We begin with a 64-residue helical minibinder that has no well-defined predicted position on its target, adenosylcobinamide kinase from Bacillales.

Here is the target: MHFVTGGAYNGKSKWVKRVYDLESEVLWLSGYQEEQPRRKDFQGKTVVLQGLDGWIQADAKKMAADAIREKWQEIIAGWRIWEKGSDERSCIIIGSDLSKGIVPMEASDRRWRDACGWVYQDVAALSSRVDIIWYGVNQRIK

And here is the starting design: QTVPEKRESLLQGLEFVRENVPTAGAYRDQIMIYSRMKREESNAELRGLTQMIIDNAKRRLAQL

This is the structural model for those sequences.
């Protein structure tokens, strides 16, 4: 798996599109469109999972951060299983780094920030490559 | 990362700044991050491209 992170609006998705030459045979799924992706809905050779922070945000409204981590450990393991089903498959995961900015005022926002931090550690651990995007420029860290 | 890959990334960084309306905080952040990247870069062309990003961020910050 390839994990891509960095601040909101730092050009993560544009960078991924350029690196993977995403003109064809790519399934693009967004965490800003409410539904969590199901592995059975994966098709083609490359799947981009954008907005992991958006799916976690939805969970943080109704779940404790440790329960969110456990749930997402199973989900990301399933994505890795799908990717390992063929040498031609690639799974790219994009998540916004929430560690910059103002202190959260709502309890659900604190759960969201904490859950993203833990889930991102777990995604990075399973990923063979990790990049941070800084205002359009990548820094490879794994 | 190879020199050609870094060159392409820095060129996209220059284009990114043209296409966005960042805040003063974003420009200060760009200056800090890219100054560090420049200090760590030994290739003269890549240092020059990094400096162009820094200079553009400073100019835009001064216009706010």
């Amino acid at each position: 798996m390839h994990f891509v992170t960095g601040g909101a609006y730092n050009g993560k998705s544009k960078w991924v599109k350029r690196v993977y030459d995403l003109e064809s045979e790519v399934l693009w799924l967004s965490g800003y469109q409410e539904e969590q992706p199901r592995r059975k809905d994966f098709q083609g050779k490359t799947v981009v999972l954008q907005g992991l922070d958006g799916w976690i945000q939805a969970d943080a409204k109704k779940m404790a951060a440790d329960a969110i981590r456990e749930k997402w450990q199973e989900i990301i393991a399933g994505w890795r299983i799908w990717e390992k089903g063929s040498d031609e498959r690639s799974c790219i995961i994009i998540g916004s780094d929430l560690s910059k900015g103002i202190v959260p005022m709502e309890a659900s926002d604190r759960r969201w920030r904490d859950a993203c931090g833990w889930v991102y550690q777990d995604v990075a651990a399973l990923s063979s490559r990790v990049d941070i995007i800084w205002y359009g420029v990548n820094q490879r860290i794994k | 990362q190879t020199v050609p890959e870094k060159r392409e990334s820095l060129l996209q960084g220059l284009e990114f700044v043209r296409e966005n309306v960042p805040t003063a905080g974003a420009y200060r952040d760009q200056i800090m991050i890219y100054s560090r990247m420049k200090r760590e870069e030994s290739n003269a062309e890549l240092r020059g491209l990094t400096q162009m990003i820094i200079d553009n961020a400073k100019r835009r910050l001064a216009q706010l």

Every structure and binding effect that follows is a computational prediction, with nothing measured in a laboratory. Each candidate is made from the best design so far, the current lead. Residues belong to the binder unless I call them the target's.

## Candidate 1: Q12Y/P22F

Q12 sits in helix 1 and P22 in the following loop, neither with assignable contacts. Here predicted binding is far stronger than the start's, and this becomes the current lead. Y12 rests against target R18 and G136, while F22 finds no steady partner. That suggests the tyrosine ring anchors the complex, though neither substitution is tested alone.

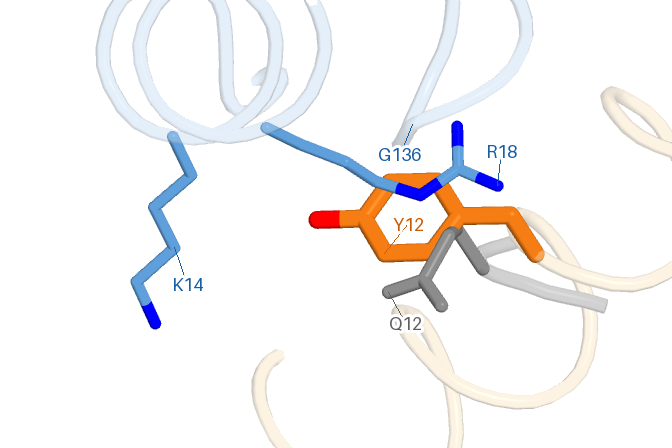
Q12Y beside target K14, R18 and G136, with the old side chain gray, the new one orange and target residues blue. The close-ups each come from a single predicted structure, whose polar contacts are dashed; the text follows the consensus of the predictions, so the two can differ.

## Candidate 2: E8L/I53L

E8, in helix 1, forms a salt bridge with target R18; I53, in helix 3, grazes target V137. Modelled binding worsens sharply, and the binder has no reliable placement. Leucine cannot pair with arginine's charge, which may be the cost.

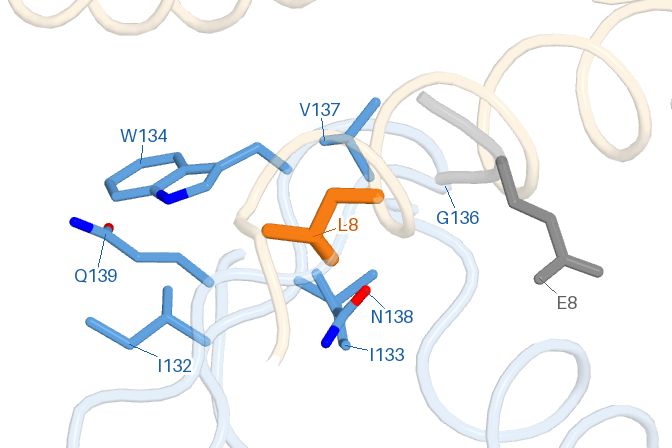
E8L laid onto the lead's pose, near target W134, V137 and N138.

## Candidate 3: Y12F

Now the ring lying against target R18 and G136 loses its hydroxyl. The predicted effect on binding is detrimental. F12 keeps both partners and adds target K14 and W15, so the contacts don't explain the loss.

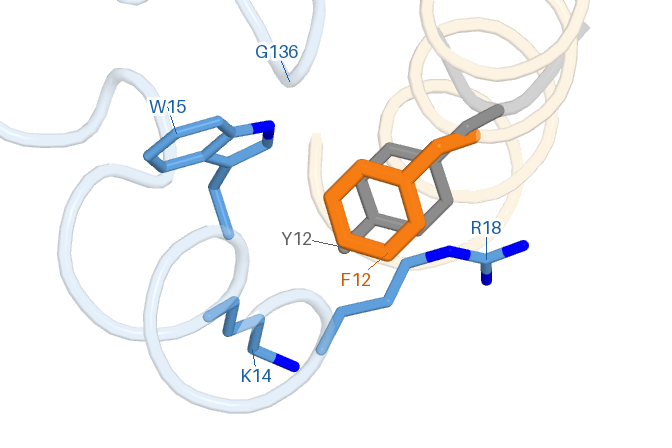
Y12F with target K14, W15, R18 and G136.

## Candidate 4: F16H/V17I/A26I/I53Y

In helix 1, F16 covers target N10, G11, Y135 and G136. Target Y135 also meets A26 of helix 2 and, faintly, V17, while I53 brushes target V137. Per the model, binding moves steeply downward, leaving no dependable pose. A smaller, more polar ring at 16 or crowding at 26 could be responsible.

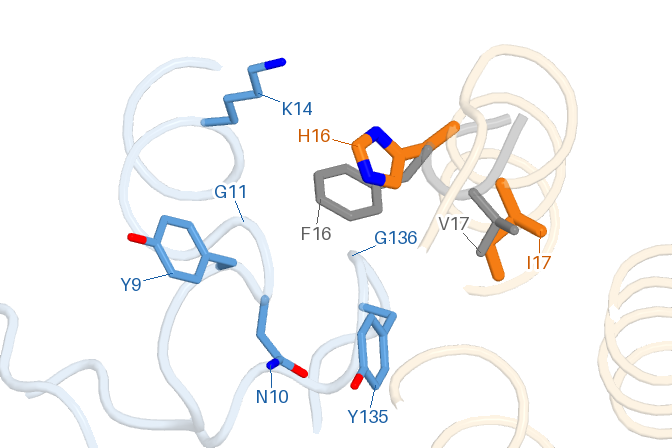
F16H and V17I laid onto the lead's pose, near target N10, G11, Y135 and G136.

## Candidate 5: S9Y/V17F/D29Y/M32F

In helix 1, S9 hydrogen-bonds to target N138 and V17 skims target Y135. In helix 2, D29 pairs with target K100, which M32 grazes, and both hydrogen-bonds to and leans on target Y135. Against the current lead, this variant loses heavily on predicted affinity. No clear arrangement emerges, plausibly because bulky rings replace two short polar side chains.

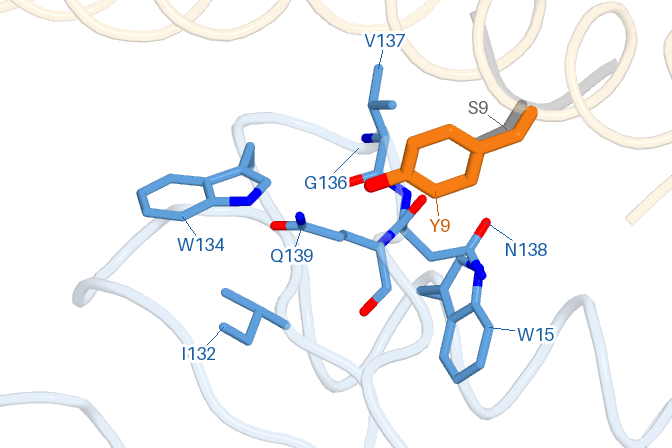
S9Y laid onto the lead's pose, near target V137 and N138.

## Candidate 6: L10E/Y12D/Q30M/I33M

On helix 1, L10 meets target V137 and Y12 meets target R18 and G136. On helix 2, Q30 and I33 lie against target Y135 and W134, respectively. Computed binding is far weaker than the current lead's. D12 gains a salt bridge to target R18 but leaves target G136, and E10 scarcely reaches target V137. Both methionines keep the old partners. New charge pairs apparently cannot repay the lost hydrophobic packing.

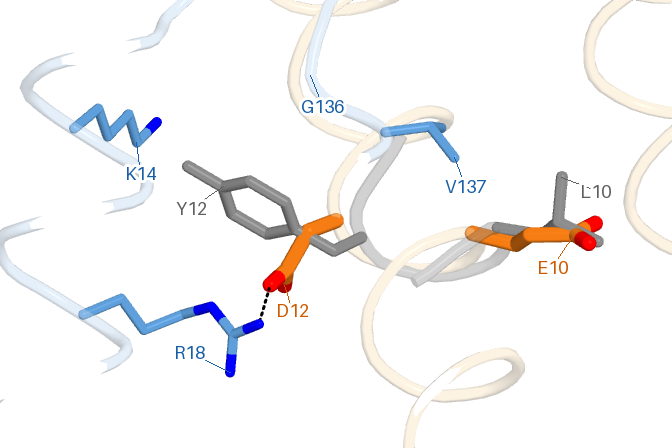
Y12D and L10E with target K14, R18, G136 and V137.

## Candidate 7: Q1H/Y12L

Q1, at the N-terminus, lies along target R140 and hydrogen-bonds to its backbone; Y12 contacts target R18 and G136. Predicted binding worsens greatly, and the placement becomes uncertain. Leucine may be a poor stand-in for a flat ring against arginine, though H1 could contribute.

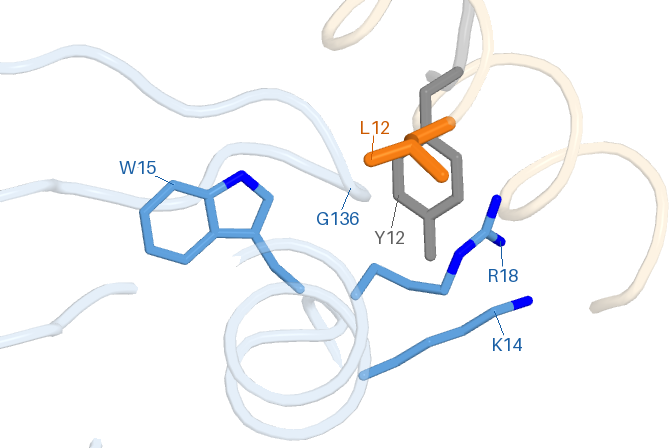
Y12L with target K14, W15, R18 and G136.

## Candidate 8: Q1M

This time only Q1, the partner of target R140, changes. The computed effect on binding is unfavorable. M1 still touches that arginine, but the backbone hydrogen bond goes, as does one between N20 and target K14. Those losses may outweigh new packing by Y12 on target W15 and F22 on target Y135.

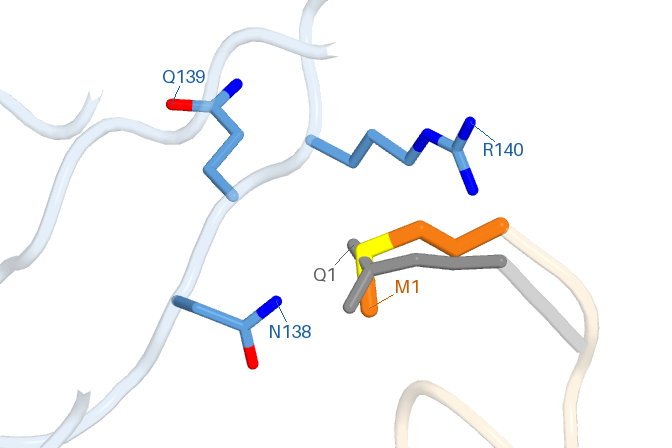
Q1M with target N138, Q139 and R140.

## Candidate 9: S9F

S9 hydrogen-bonds to both the backbone and side chain of target N138. In the model, binding drops far below the current lead's, with no settled pose. This substitution stands alone, so we can infer that the site suits a small hydrogen-bonding group: phenylalanine loses the hydroxyl and probably doesn't fit.

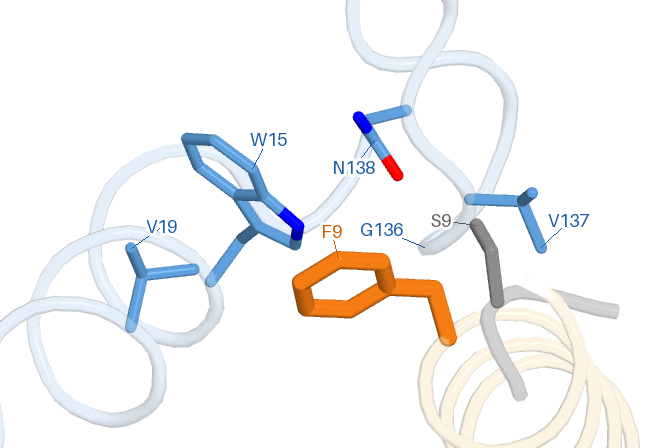
S9F with target G136, V137 and N138.

## Candidate 10: Q30A/R36L

Along helix 2, Q30 rests on target Y135 and R36 just reaches target W134. The variant loses by a wide margin on expected affinity. L36 has no stable contact. Target Y135 still meets A30 and gains I33 and Y34, but loses A26, while Q1 loses its hydrogen bond to target R140. The helix may have shifted, but these mixed changes give no clear explanation.

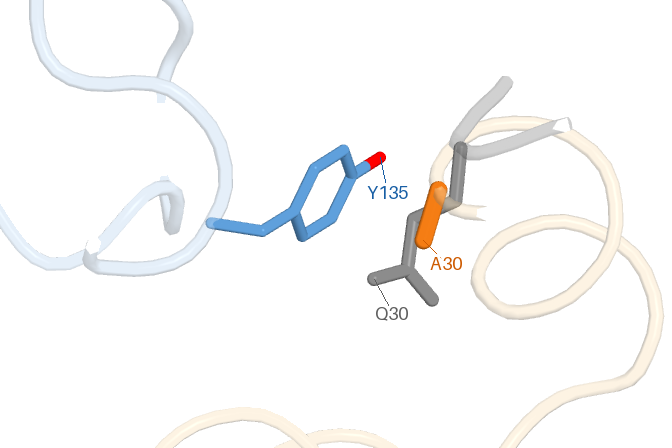
Q30A with target Y135.

## Candidate 11: E8D/D29P

E8 and D29 form salt bridges with target R18 and K100, respectively, and D29 also hydrogen-bonds to target Y135. Predicted binding is much weaker than the current lead's. The shorter D8 hardly reaches target R18, and P29 keeps only the packing on target Y135, which A26 loses. Lost polar bonds are a likely cause, and proline may also distort helix 2.

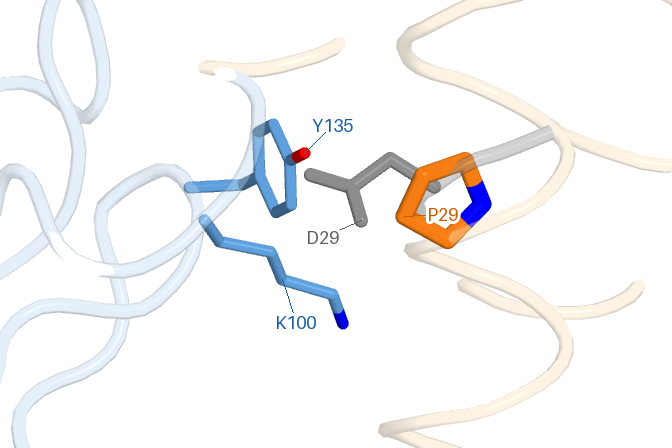
D29P with target K100 and Y135.

## Candidate 12: F16Y

Here a hydroxyl joins the ring covering target N10, G11, Y135 and G136. Modelled binding roughly holds, and the current lead keeps F16. Y16 preserves that packing and adds a hydrogen bond to the backbone of target G11, suggesting that the ring does most of the work.

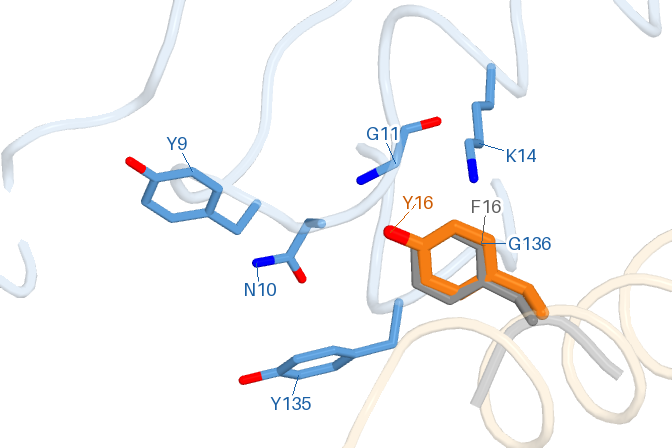
F16Y with target N10, G11, Y135 and G136.

## Candidate 13: S9Q/Y12F/M37L/I53L

S9 bonds to target N138, Y12 meets target R18 and G136, M37 in helix 2 lies on target W134, and I53 skims target V137. The predicted effect on binding is severely detrimental. The binder sits differently, with F12 on target R39, L53 on target E74, and Q9 and L37 lacking steady partners. Perhaps glutamine is too long for serine's place, though its effect isn't isolated.

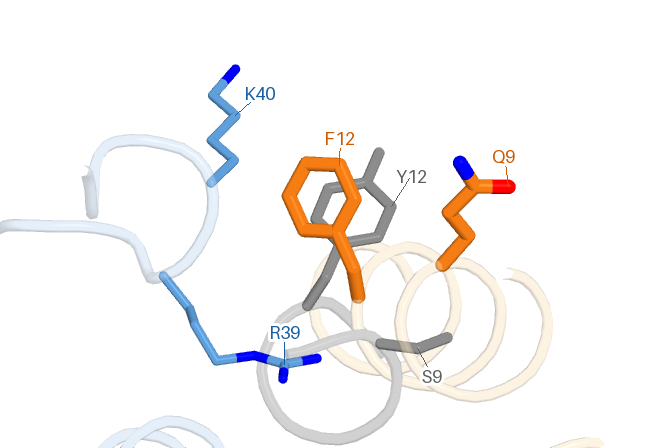
Y12F and S9Q near target R39 and K40, with the old binder laid onto the variant's pose.

## Candidate 14: S9D/A26E

Two acids replace S9, the partner of target N138, and A26, which touches target Y135. Per the model, binding falls a long way, and no position is convincing. Aspartate cannot donate a hydrogen bond as serine does, and burying either charge is probably costly.

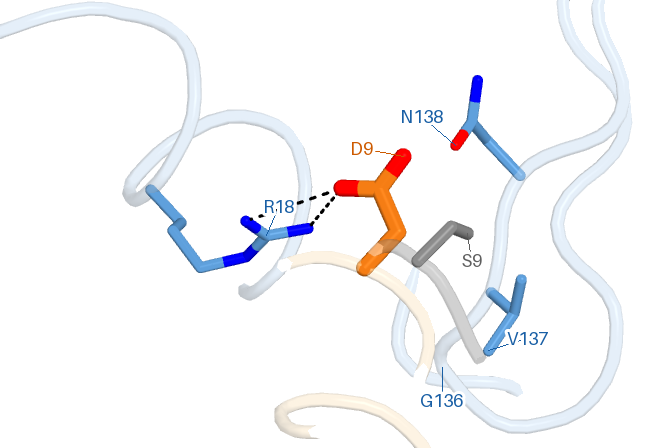
S9D with target R18, G136, V137 and N138.

## Candidate 15: I53L

I53, in glancing contact with target V137, now changes alone. This variant wins on predicted affinity and becomes the current lead. L53 still only grazes that valine, but Y34 gains a hydrogen bond to the backbone of target Y135, so the benefit may come indirectly, through packing between the binder's helices. The losses in candidates 2 and 13 therefore probably involve their other substitutions.

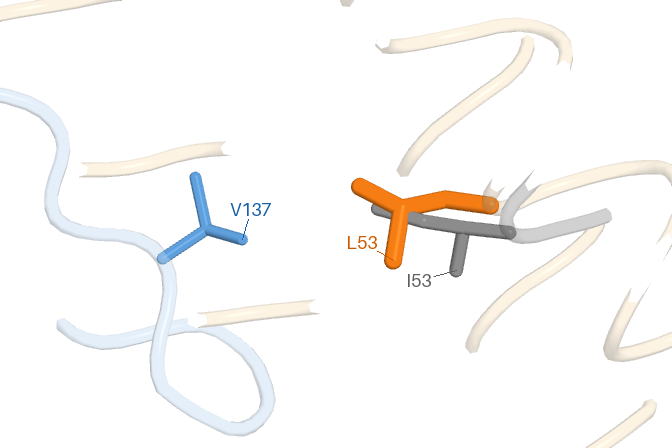
I53L with target V137.

## Candidate 16: Q1M/Y12F/V21Y/A26M

Q1 engages target R140, and Y12 target R18 and G136. A26 rests on target Y135, which the loop residue V21 brushes. Computed binding is stronger than the current lead's, so all four substitutions are kept.

M1 lies along target Q139 and R140, F12 meets target K14, W15, R18 and G136, and M26 spans target Y9 and Y135. Y21 has no steady partner. E15 and E19 gain salt bridges to target R18 and K14, respectively. Remember that Q1M and Y12F each lost alone, so context appears to matter. The longer reach of M26 may compensate, but no candidate isolates it.

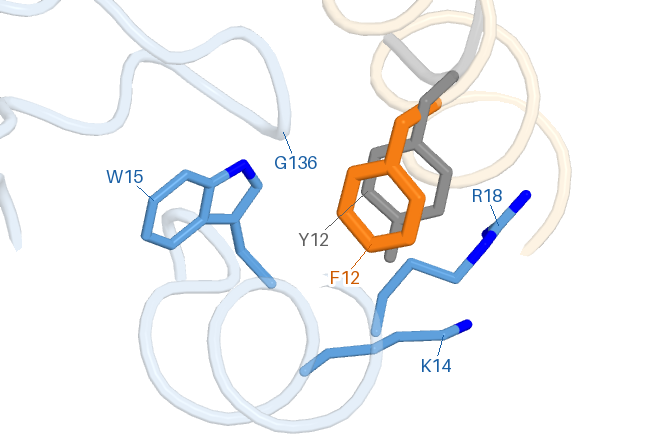
Y12F beside target K14, W15, R18 and G136.

## What this target wants

The best design overall is candidate 16, predicted to bind far better than the start. It carries Q1M/Q12F/V21Y/P22F/A26M/I53L.

Here is its sequence: MTVPEKRESLLFGLEFVRENYFTAGMYRDQIMIYSRMKREESNAELRGLTQMLIDNAKRRLAQL

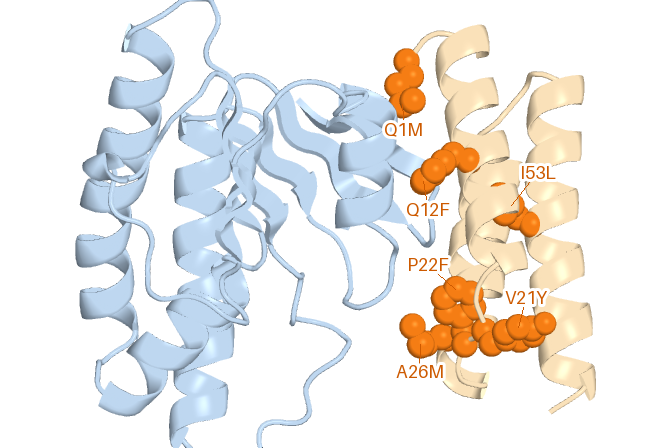
The whole final complex, with the target pale blue, the binder pale orange and side chains that differ from the start as orange spheres.

On helix 1, the predictions favor serine at 9 for hydrogen bonds to target N138, leucine at 10 against target V137, an aromatic ring at 12 beside target R18, and phenylalanine or tyrosine at 16 over target G11 and G136. Nearby glutamates complement target K14 and R18.

On helix 2, they favor surrounding target W134 and Y135, with packing from M26, Q30, I33 and M37 and hydrogen bonds from D29 and Y34. At the edge of the interface, leucine is preferred to isoleucine at 53.

They argue most directly against bulk at 9. Less certainly, because those substitutions come in groups, they disfavor acids at 10, 12 and 26, proline at 29, and shortening or neutralizing E8.